Researcher: The binder covers a nonpolar patch, edged with polar and charged side chains, where a helix, strands and loops meet on a putative fructose-specific IIA component of the PTS system.

The target sequence is: MGVKIDFLSISNMDLNTKEEAILQLVNVLEKADYLADKSLFEQAILERERTLSTYIGHEIGLPHAQSSGVKEPCVVVGKLSKPVKWTTENEYVQIVFLIAVPEDNQNNLHLKVLSNLARLLMHEDFRMKLSELDDTATVALLNKSVKEDN

The starting minibinder, 74 residues long, is: MTKEEARKRLLDLIERVKNNKDYVKGATQTLIGLLRFILWFLENGIIDVEDAIEDRNYIKKVYKKALKEARAKQ

Co-folded model of the target and the binder:
């Protein structure tokens, strides 16, 4: 049995830095009521990203953290209006998957959807389709593609 | 398989991909990034051992296919 994860999507994010992108997506979570403590989650996700960049190539970043500041698990897809520098090696991101996971799980969370997402991101046709969709269609595609086993 | 055995298999594959002398630019970066993603969620109990190993095996298959295709273009 797996816990359901929600998907949110926002597009046309006009930003200049990785940190601005992450913080704006955290604000999306806050406004949608997924956070118990915004500052605590911001600290956790920025620290995780600082430790080792979550860039996976193809202009995609996967910033993620587990924090007691998160009420419910959620993935926010952010599509930037222009590529933003993500690493010191001049690697740029235009699609961000921000992943928020609560800390109070008793190891029964089993978010298989995250495994499914990782597998799909390996495929060029999936990445291209995501880049072309609006927010409603993006959420619909993700719900169809990654929750079939739940 | 235990969580510790799964963790080691993920780490071993990461090192194997990093150290491959037949490096395939871009594909290597994606595989390592996704393996680290899976490892992090396994270590924190967010995905279970069965899912992590399925992901590792899938990523390894994609890696082998990408290497075969890159060598065929040489």
């Amino acid at each position: 049995m797996g816990v359901k994860i929600d998907f949110l999507s926002i597009s046309n994010m006009d930003l200049n830095t990785k940190e601005e992108a992450i913080l704006q997506l955290v604000n999306v979570l806050e406004k949608a009521d997924y956070l118990a403590d915004k500052s605590l989650f911001e600290q956790a996700i920025l620290e995780r990203e600082r430790t080792l960049s979550t860039y996976i190539g193809h202009e995609i970043g996967l910033p993620h953290a587990q924090s007691s500041g998160v009420k419910e698990p959620c993935v926010v897809v952010g599509k930037l209006s222009k590529p933003v520098k993500w690493t010191t090696e001049n690697e740029y991101v235009q699609i961000v998957f921000l992943i928020a996971v609560p800390e109070d799980n008793q190891n029964n969370l089993h978010l298989k959807v995250l495994s499914n997402l990782a597998r799909l991101l390996m495929h060029e046709d999936f990445r291209m389709k995501l880049s072309e969709l609006d927010d409603t269609a993006t959420v619909a595609l993700l719900n169809k593609s990654v929750k079939e086993d739940n | 398989m235990t969580k510790e055995e799964a963790r080691k298999r993920l780490l071993d594959l990461i090192e194997r991909v990093k150290n491959n002398k037949d490096y395939v630019k871009g594909a290597t970066q994606t595989l390592i990034g996704l393996l680290r993603f899976i490892l992090w969620f396994l270590e924190n109990g967010i995905i279970d051992v069965e899912d992590a190993i399925e992901d590792r095996n899938y990523i390894k298959k994609v890696y082998k296919k990408a290497l075969k295709e890159a060598r065929a273009k040489q």

Modeller: The binder meets that surface with its second and third helices and the loop between them. All structures and outcomes here are computed, not measured. Each variant is compared with the working design, the best so far.

Researcher: Binder Gly33, in helix 2, only grazes target Ile56. How would p.Gly33Val change the interaction?

Modeller: It would weaken it greatly, by prediction. No reliable pose emerges, suggesting that the helix lies too close to the target here to admit a branched side chain.

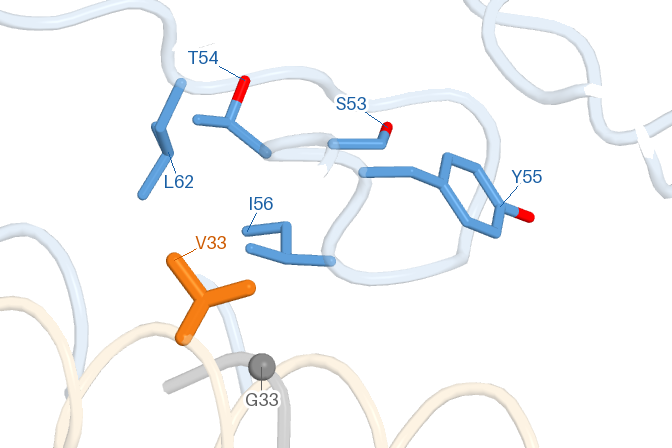
Binder p.Gly33Val beside target Tyr55, Ile56 and Leu62, with the old residue gray, the new one orange and the target's residues blue. The close-ups each come from a single predicted structure, whose polar contacts are dashed; the text goes by what most predictions agree on, which may be fewer bonds.

Researcher: Binder Glu54, in helix 3, forms a salt bridge with target Arg119. Does binding rise after p.Glu54Asp?

Modeller: No, predicted binding stays about flat, so the starting design remains. The shorter aspartate hardly reaches Arg119, which suggests this bridge is dispensable.

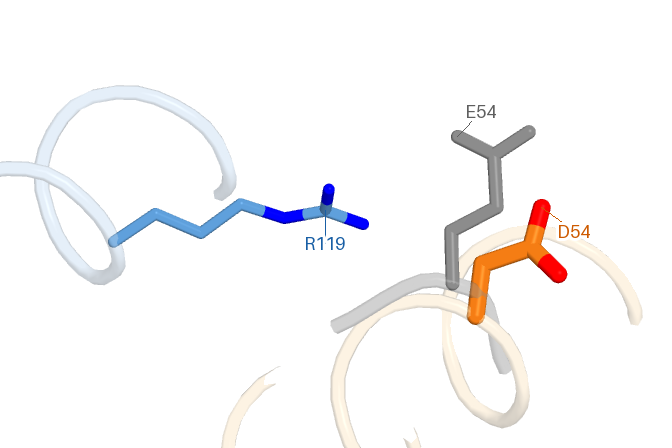
Binder p.Glu54Asp beside target Arg119.

Researcher: Binder Asn44, in helix 2, brushes target Gln66. How is binding affected by p.Asn44Glu?

Modeller: Very negatively in the prediction, which gives no dependable pose. Added length or charge may be responsible, but such a faint original contact explains little.

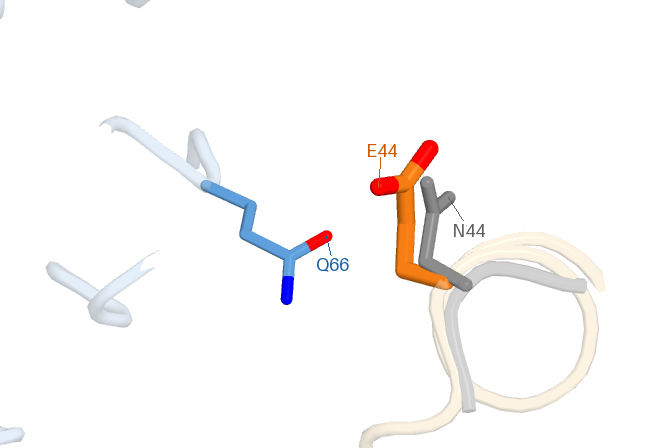
Binder p.Asn44Glu, overlaid on the earlier pose, beside target Gln66.

Researcher: Binder Asp55, in helix 3, packs against and hydrogen-bonds to target Ser115, and pairs with Arg119. What would p.Asp55Glu do to the interaction?

Modeller: It is predicted to weaken it sharply. Glutamate keeps the Ser115 bond and touches target Leu111, but the salt bridge goes and the binder shifts. With charge unchanged, the extra length is the likely problem.

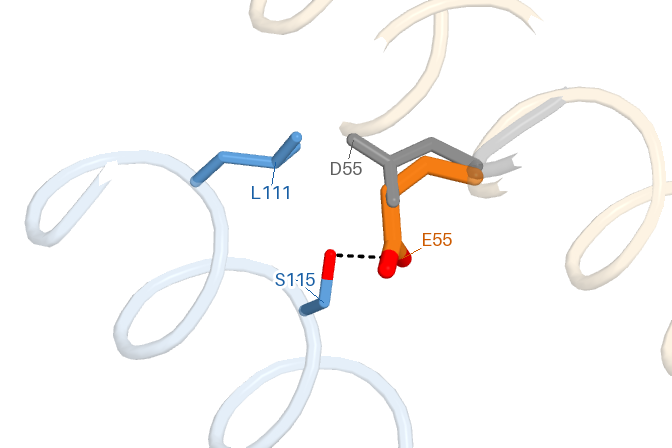
Binder p.Asp55Glu beside target Leu111 and Ser115, with the old binder overlaid on the new pose.

Researcher: Binder Val62, in helix 3, rests on target Met122, while binder Glu54 pairs with target Arg119. Does binding rise after p.Glu54Asp+p.Val62Glu?

Modeller: Yes, predicted binding rises, and both changes enter the working design. Asp54 again hardly reaches Arg119, while Glu62 lies against both Met122 and target His123. Since p.Glu54Asp alone is neutral, glutamate's longer reach at 62 probably supplies the gain.

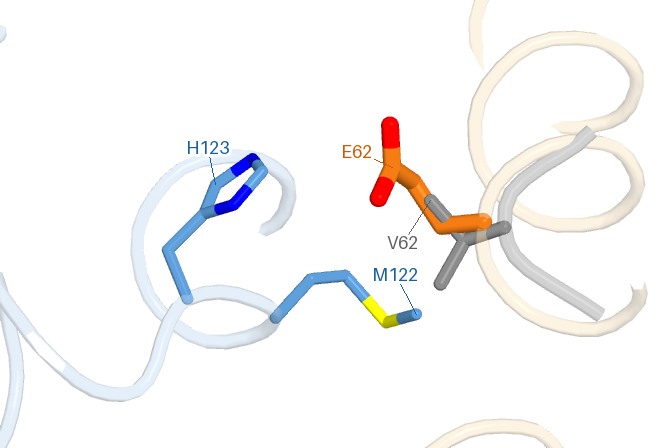
Binder p.Val62Glu beside target Met122 and His123.

Researcher: Binder Asp55 holds target Ser115 and Arg119, and binder Glu62 meets target Met122 and His123. How is binding affected by p.Asp55Glu+p.Glu62Asp?

Modeller: Negatively, by a large predicted margin. Glu55 again loses Arg119 and the pose moves, although Asp62 forms its own bridge to Arg119 and a hydrogen bond to His123. The change at 55 is damaging alone and could account for the drop.

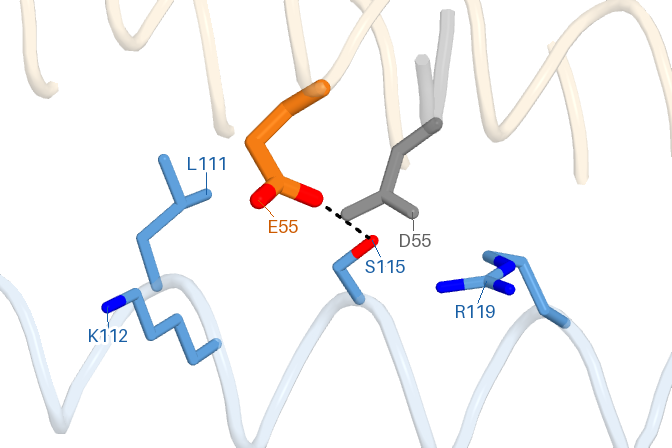
Binder p.Asp55Glu beside target Leu111, Lys112, Ser115 and Arg119.

Researcher: With binder Asp55 still bonded to target Ser115 and Arg119, how would p.Asp55Tyr change the interaction?

Modeller: It would greatly weaken the modelled interaction. Tyrosine lies against target Met1, Leu111 and Lys112 in a displaced pose, without either polar link. As with glutamate, the site seems to need aspartate's short reach to both partners.

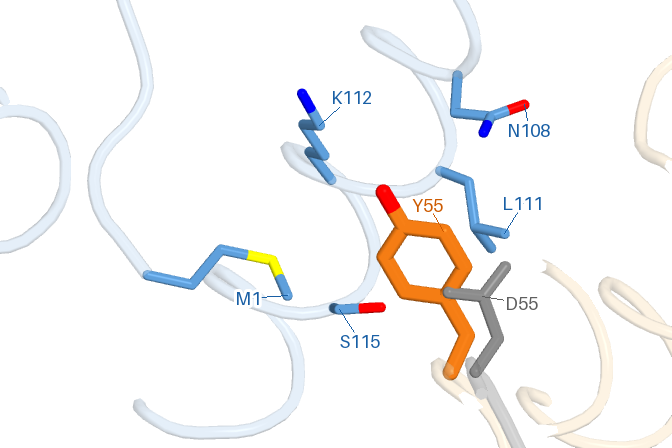
Binder p.Asp55Tyr beside target Met1, Leu111 and Lys112, with the old binder overlaid on the new pose.

Researcher: Binder Leu34, in helix 2, nestles among target Ile56, Ala118, Leu121 and Met122. Does binding rise after p.Leu34Phe?

Modeller: No, predicted binding falls steeply. Phenylalanine touches the same residues, so its contacts don't explain the loss. Its bulk may disturb the fit nearby, where binder Asp55 stops packing against target Ser115.

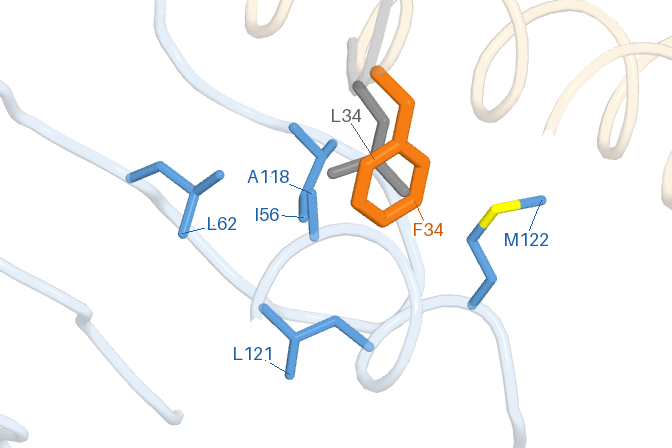
Binder p.Leu34Phe beside target Ile56, Ala118, Leu121 and Met122.

Researcher: In helix 2, binder Gln29 hydrogen-bonds to target Glu91, and binder Phe41 leans on target Leu114. How is binding affected by p.Gln29Trp+p.Phe41Val?

Modeller: It isn't, really, according to the prediction, and neither change is kept. Trp29 retains the bond and packs against target Tyr55 and Glu91. Val41 has no lasting contact, though binder Phe37 picks up target Leu114 and Ala118. The changes may offset each other, or both may be neutral.

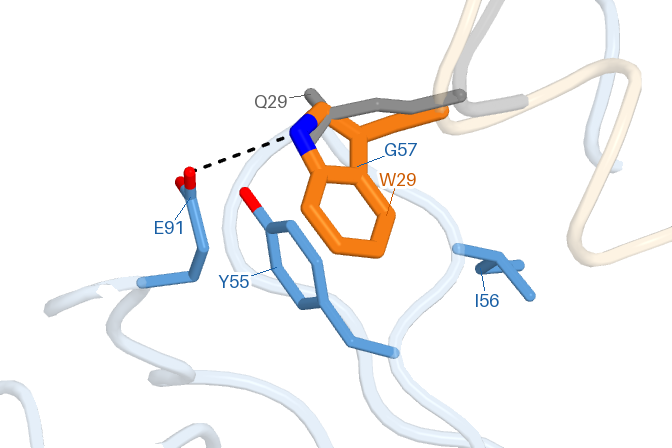
Binder p.Gln29Trp beside target Tyr55, Ile56, Gly57 and Glu91.

Researcher: Binder Trp40, in helix 2, spreads across target His64, Ala65, Gln66 and Val101. How would p.Trp40Leu change the interaction?

Modeller: It is expected to weaken it severely, leaving the binder's placement uncertain. Leucine probably cannot cover these strands as the broad indole ring does.

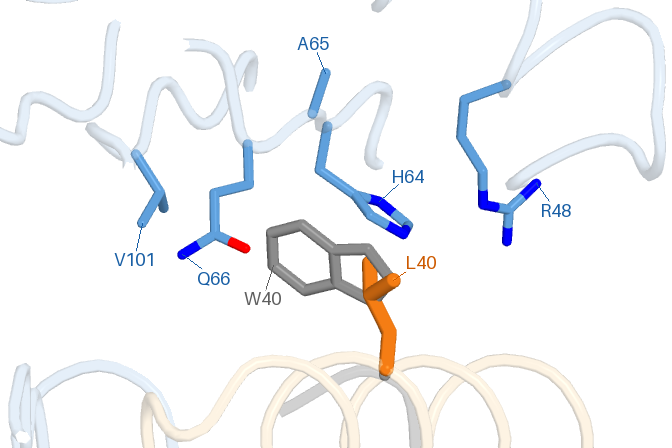
Binder p.Trp40Leu, overlaid on the earlier pose, beside target His64, Ala65, Gln66 and Val101.

Researcher: Binder Leu34 fills the space between target Ile56, Ala118, Leu121 and Met122. Does binding rise after p.Leu34Ala?

Modeller: No, computed binding drops a long way. Alanine reaches only Met122, presumably leaving the nonpolar hollow underfilled.

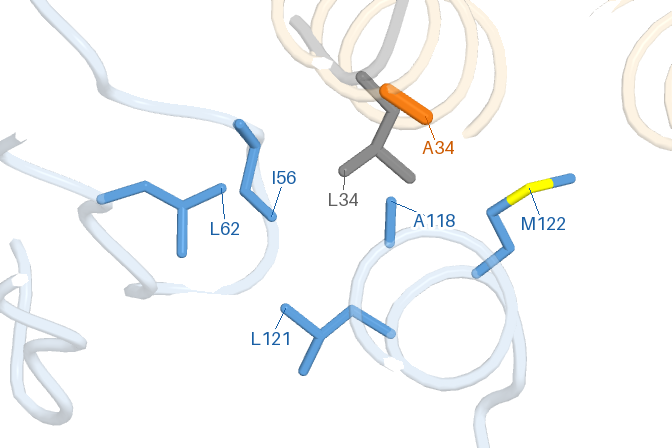
Binder p.Leu34Ala beside target Ile56, Ala118, Leu121 and Met122.

Researcher: In helix 2, binder Lys25 skims target Glu91, and binder Phe37 sits against target Leu62, His64 and Ile99. How is binding affected by p.Lys25His+p.Phe37His?

Modeller: Very negatively, as modelled, with no convincing pose. A more polar ring in the largely hydrophobic site of Phe37 is a plausible cause, but this variant cannot separate the two changes.

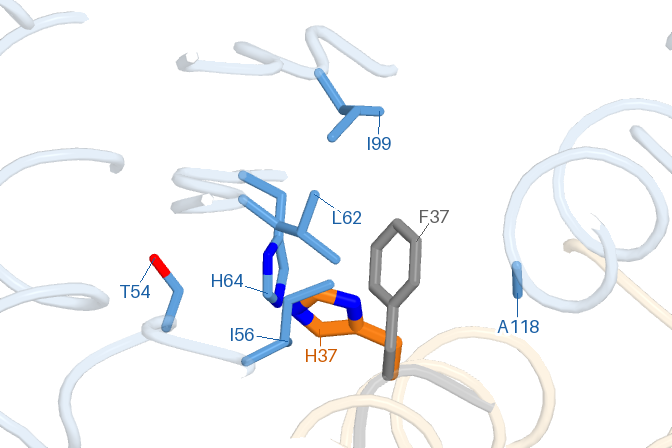
Binder p.Phe37His, overlaid on the earlier pose, beside target Leu62, His64 and Ile99.

Researcher: Binder Tyr58, in helix 3, lies along target Arg119 and hydrogen-bonds to His123. What would p.Tyr58Ala do to the interaction?

Modeller: It would weaken the predicted interaction greatly. Alanine still touches Arg119 but loses the His123 bond, and the backbone bond between binder Ile46 and target Leu111 also goes. Tyrosine may therefore steady more than its own site.

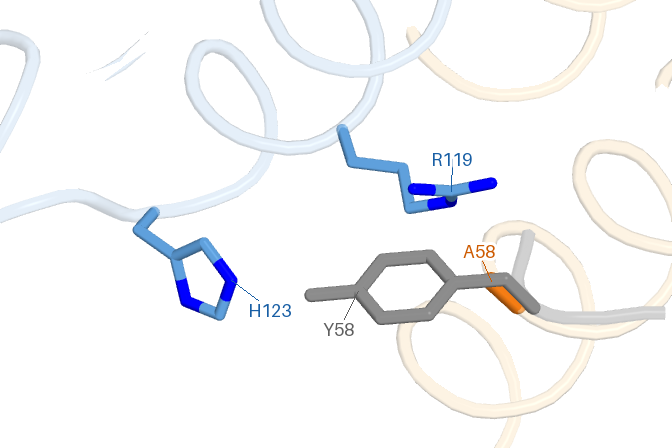
Binder p.Tyr58Ala beside target Arg119 and His123.

Researcher: Does binding rise after p.Tyr58Trp, which replaces that same partner of target Arg119 and His123?

Modeller: No, it falls in the prediction, though less than with alanine. Tryptophan contacts target Arg119, Met122 and His123 but makes no hydrogen bond. Aromatic packing seems to compensate only partly for the missing hydroxyl.

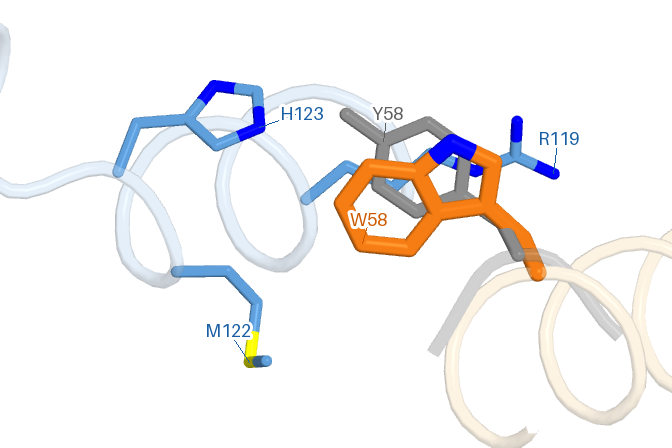
Binder p.Tyr58Trp beside target Arg119, Met122 and His123.

Researcher: Binder Leu34 is surrounded by target Ile56, Ala118, Leu121 and Met122. How is binding affected by p.Leu34Lys?

Modeller: Predicted binding suffers heavily, and no trustworthy pose remains. Burying a charge among those nonpolar residues is probably too costly.

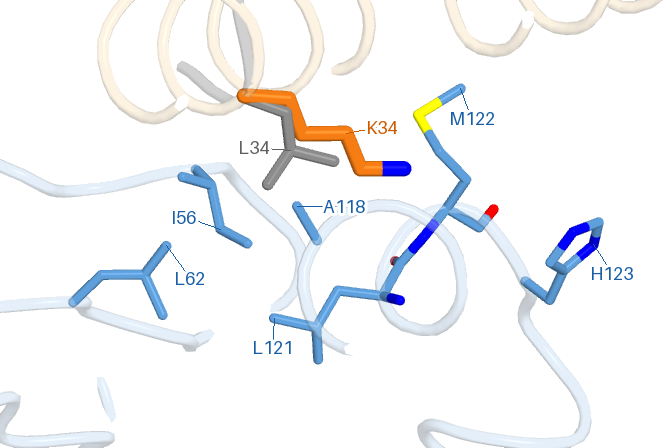
Binder p.Leu34Lys, overlaid on the earlier pose, beside target Ile56, Ala118, Leu121 and Met122.

Researcher: Binder Leu31, in helix 2, makes no consistent contact with the target. How would p.Leu31Ala change the interaction?

Modeller: It is predicted to strengthen it, so alanine joins the working design. Ala31 just grazes target Met122, and binder Gln29 gains contact with target Gly57. Less bulk may let the helix settle better, though these contacts hardly establish why.

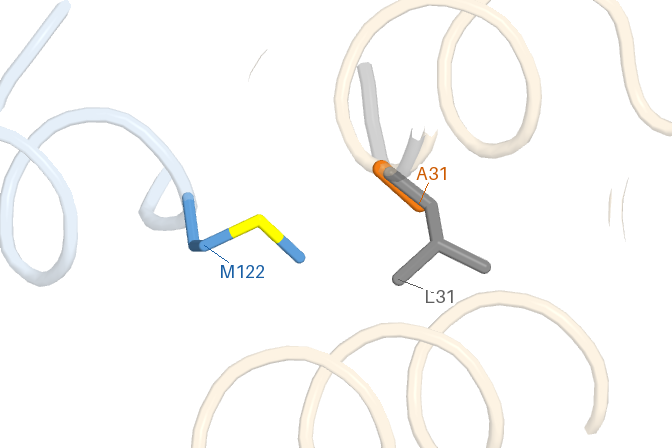
Binder p.Leu31Ala beside target Met122.

Researcher: Binder Thr30, in helix 2, hydrogen-bonds to target His58 and the Ile56 backbone, and touches Met122. Does binding rise after p.Thr30Leu?

Modeller: No, modelled binding stays roughly level, and threonine is retained. Leucine keeps the backbone-to-backbone bond with Ile56 and packs against all three residues. That packing may make up for the lost side-chain hydrogen bonds.

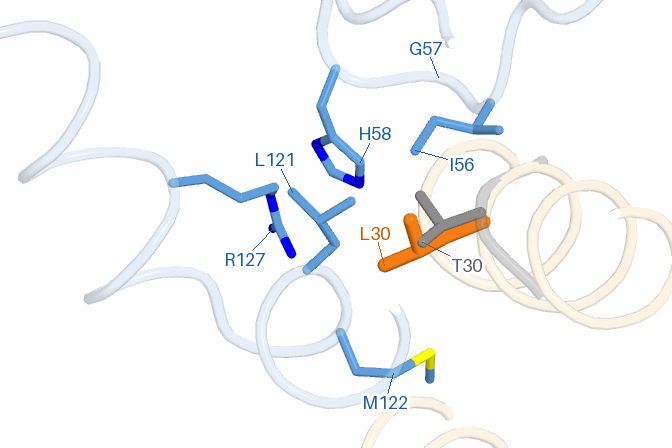
Binder p.Thr30Leu beside target Ile56, His58 and Met122.

Researcher: Binder Phe41 rests against target Leu114. How is binding affected by p.Phe41Leu?

Modeller: Positively in the prediction, and the change is carried forward. Leucine keeps that contact and binder Phe37 now reaches Leu114 too, although binder Asp51 loses a salt bridge to target Lys112. Leucine may make room for Phe37 while, unlike valine, still reaching the target itself.

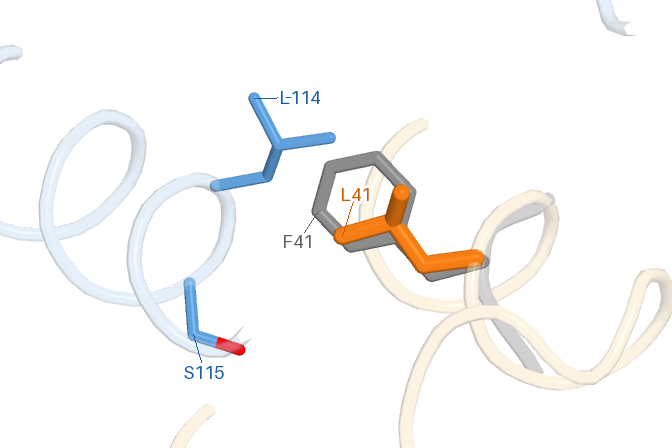
Binder p.Phe41Leu beside target Leu114 and Ser115.

Researcher: Which design ranks highest overall?

Modeller: The one carrying p.Leu31Ala+p.Phe41Leu+p.Glu54Asp+p.Val62Glu. It is predicted to bind far better than the start, with a confidently modelled interface.

Its sequence is: MTKEEARKRLLDLIERVKNNKDYVKGATQTAIGLLRFILWLLENGIIDVEDAIDDRNYIKKEYKKALKEARAKQ

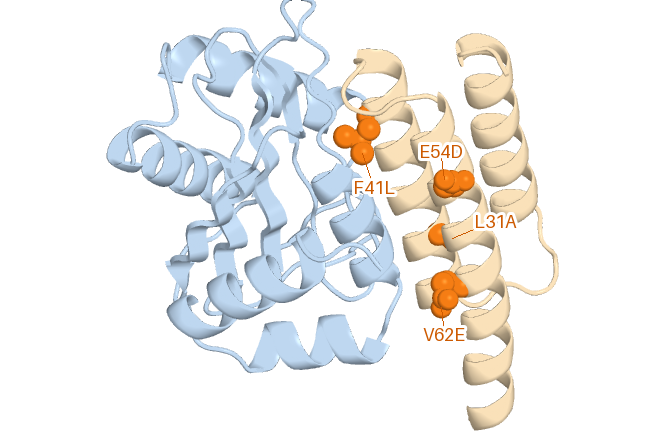
The whole final complex, with the target pale blue, the binder pale orange and side chains that differ from the start as orange spheres.

Researcher: What does this target want from a binder?

Modeller: The predictions favor a closely fitted nonpolar face on helix 2. Binder Leu34 fills the hollow by target Ile56 and Met122, Phe37 and Trp40 lay aromatic rings over the target's strands, and a medium-sized Leu41 meets target Leu114. Small residues suit binder positions 31 and 33. In the loop, binder Ile46 adds packing and backbone bonds, though no variant probes it.

On helix 3, they favor precise polar contacts: a short acidic Asp55 for target Ser115 and Arg119, Tyr58 with its hydroxyl on target His123, and Glu62 reaching target Met122 and His123. Binder positions 30 and 54 look more tolerant. In the binder, the predictions argue against branching at 33, a larger, smaller or charged residue at 34, a smaller one at 40, glutamate at 44, a longer side chain at 55, losing the hydroxyl at 58 and, less certainly, polarity at 37.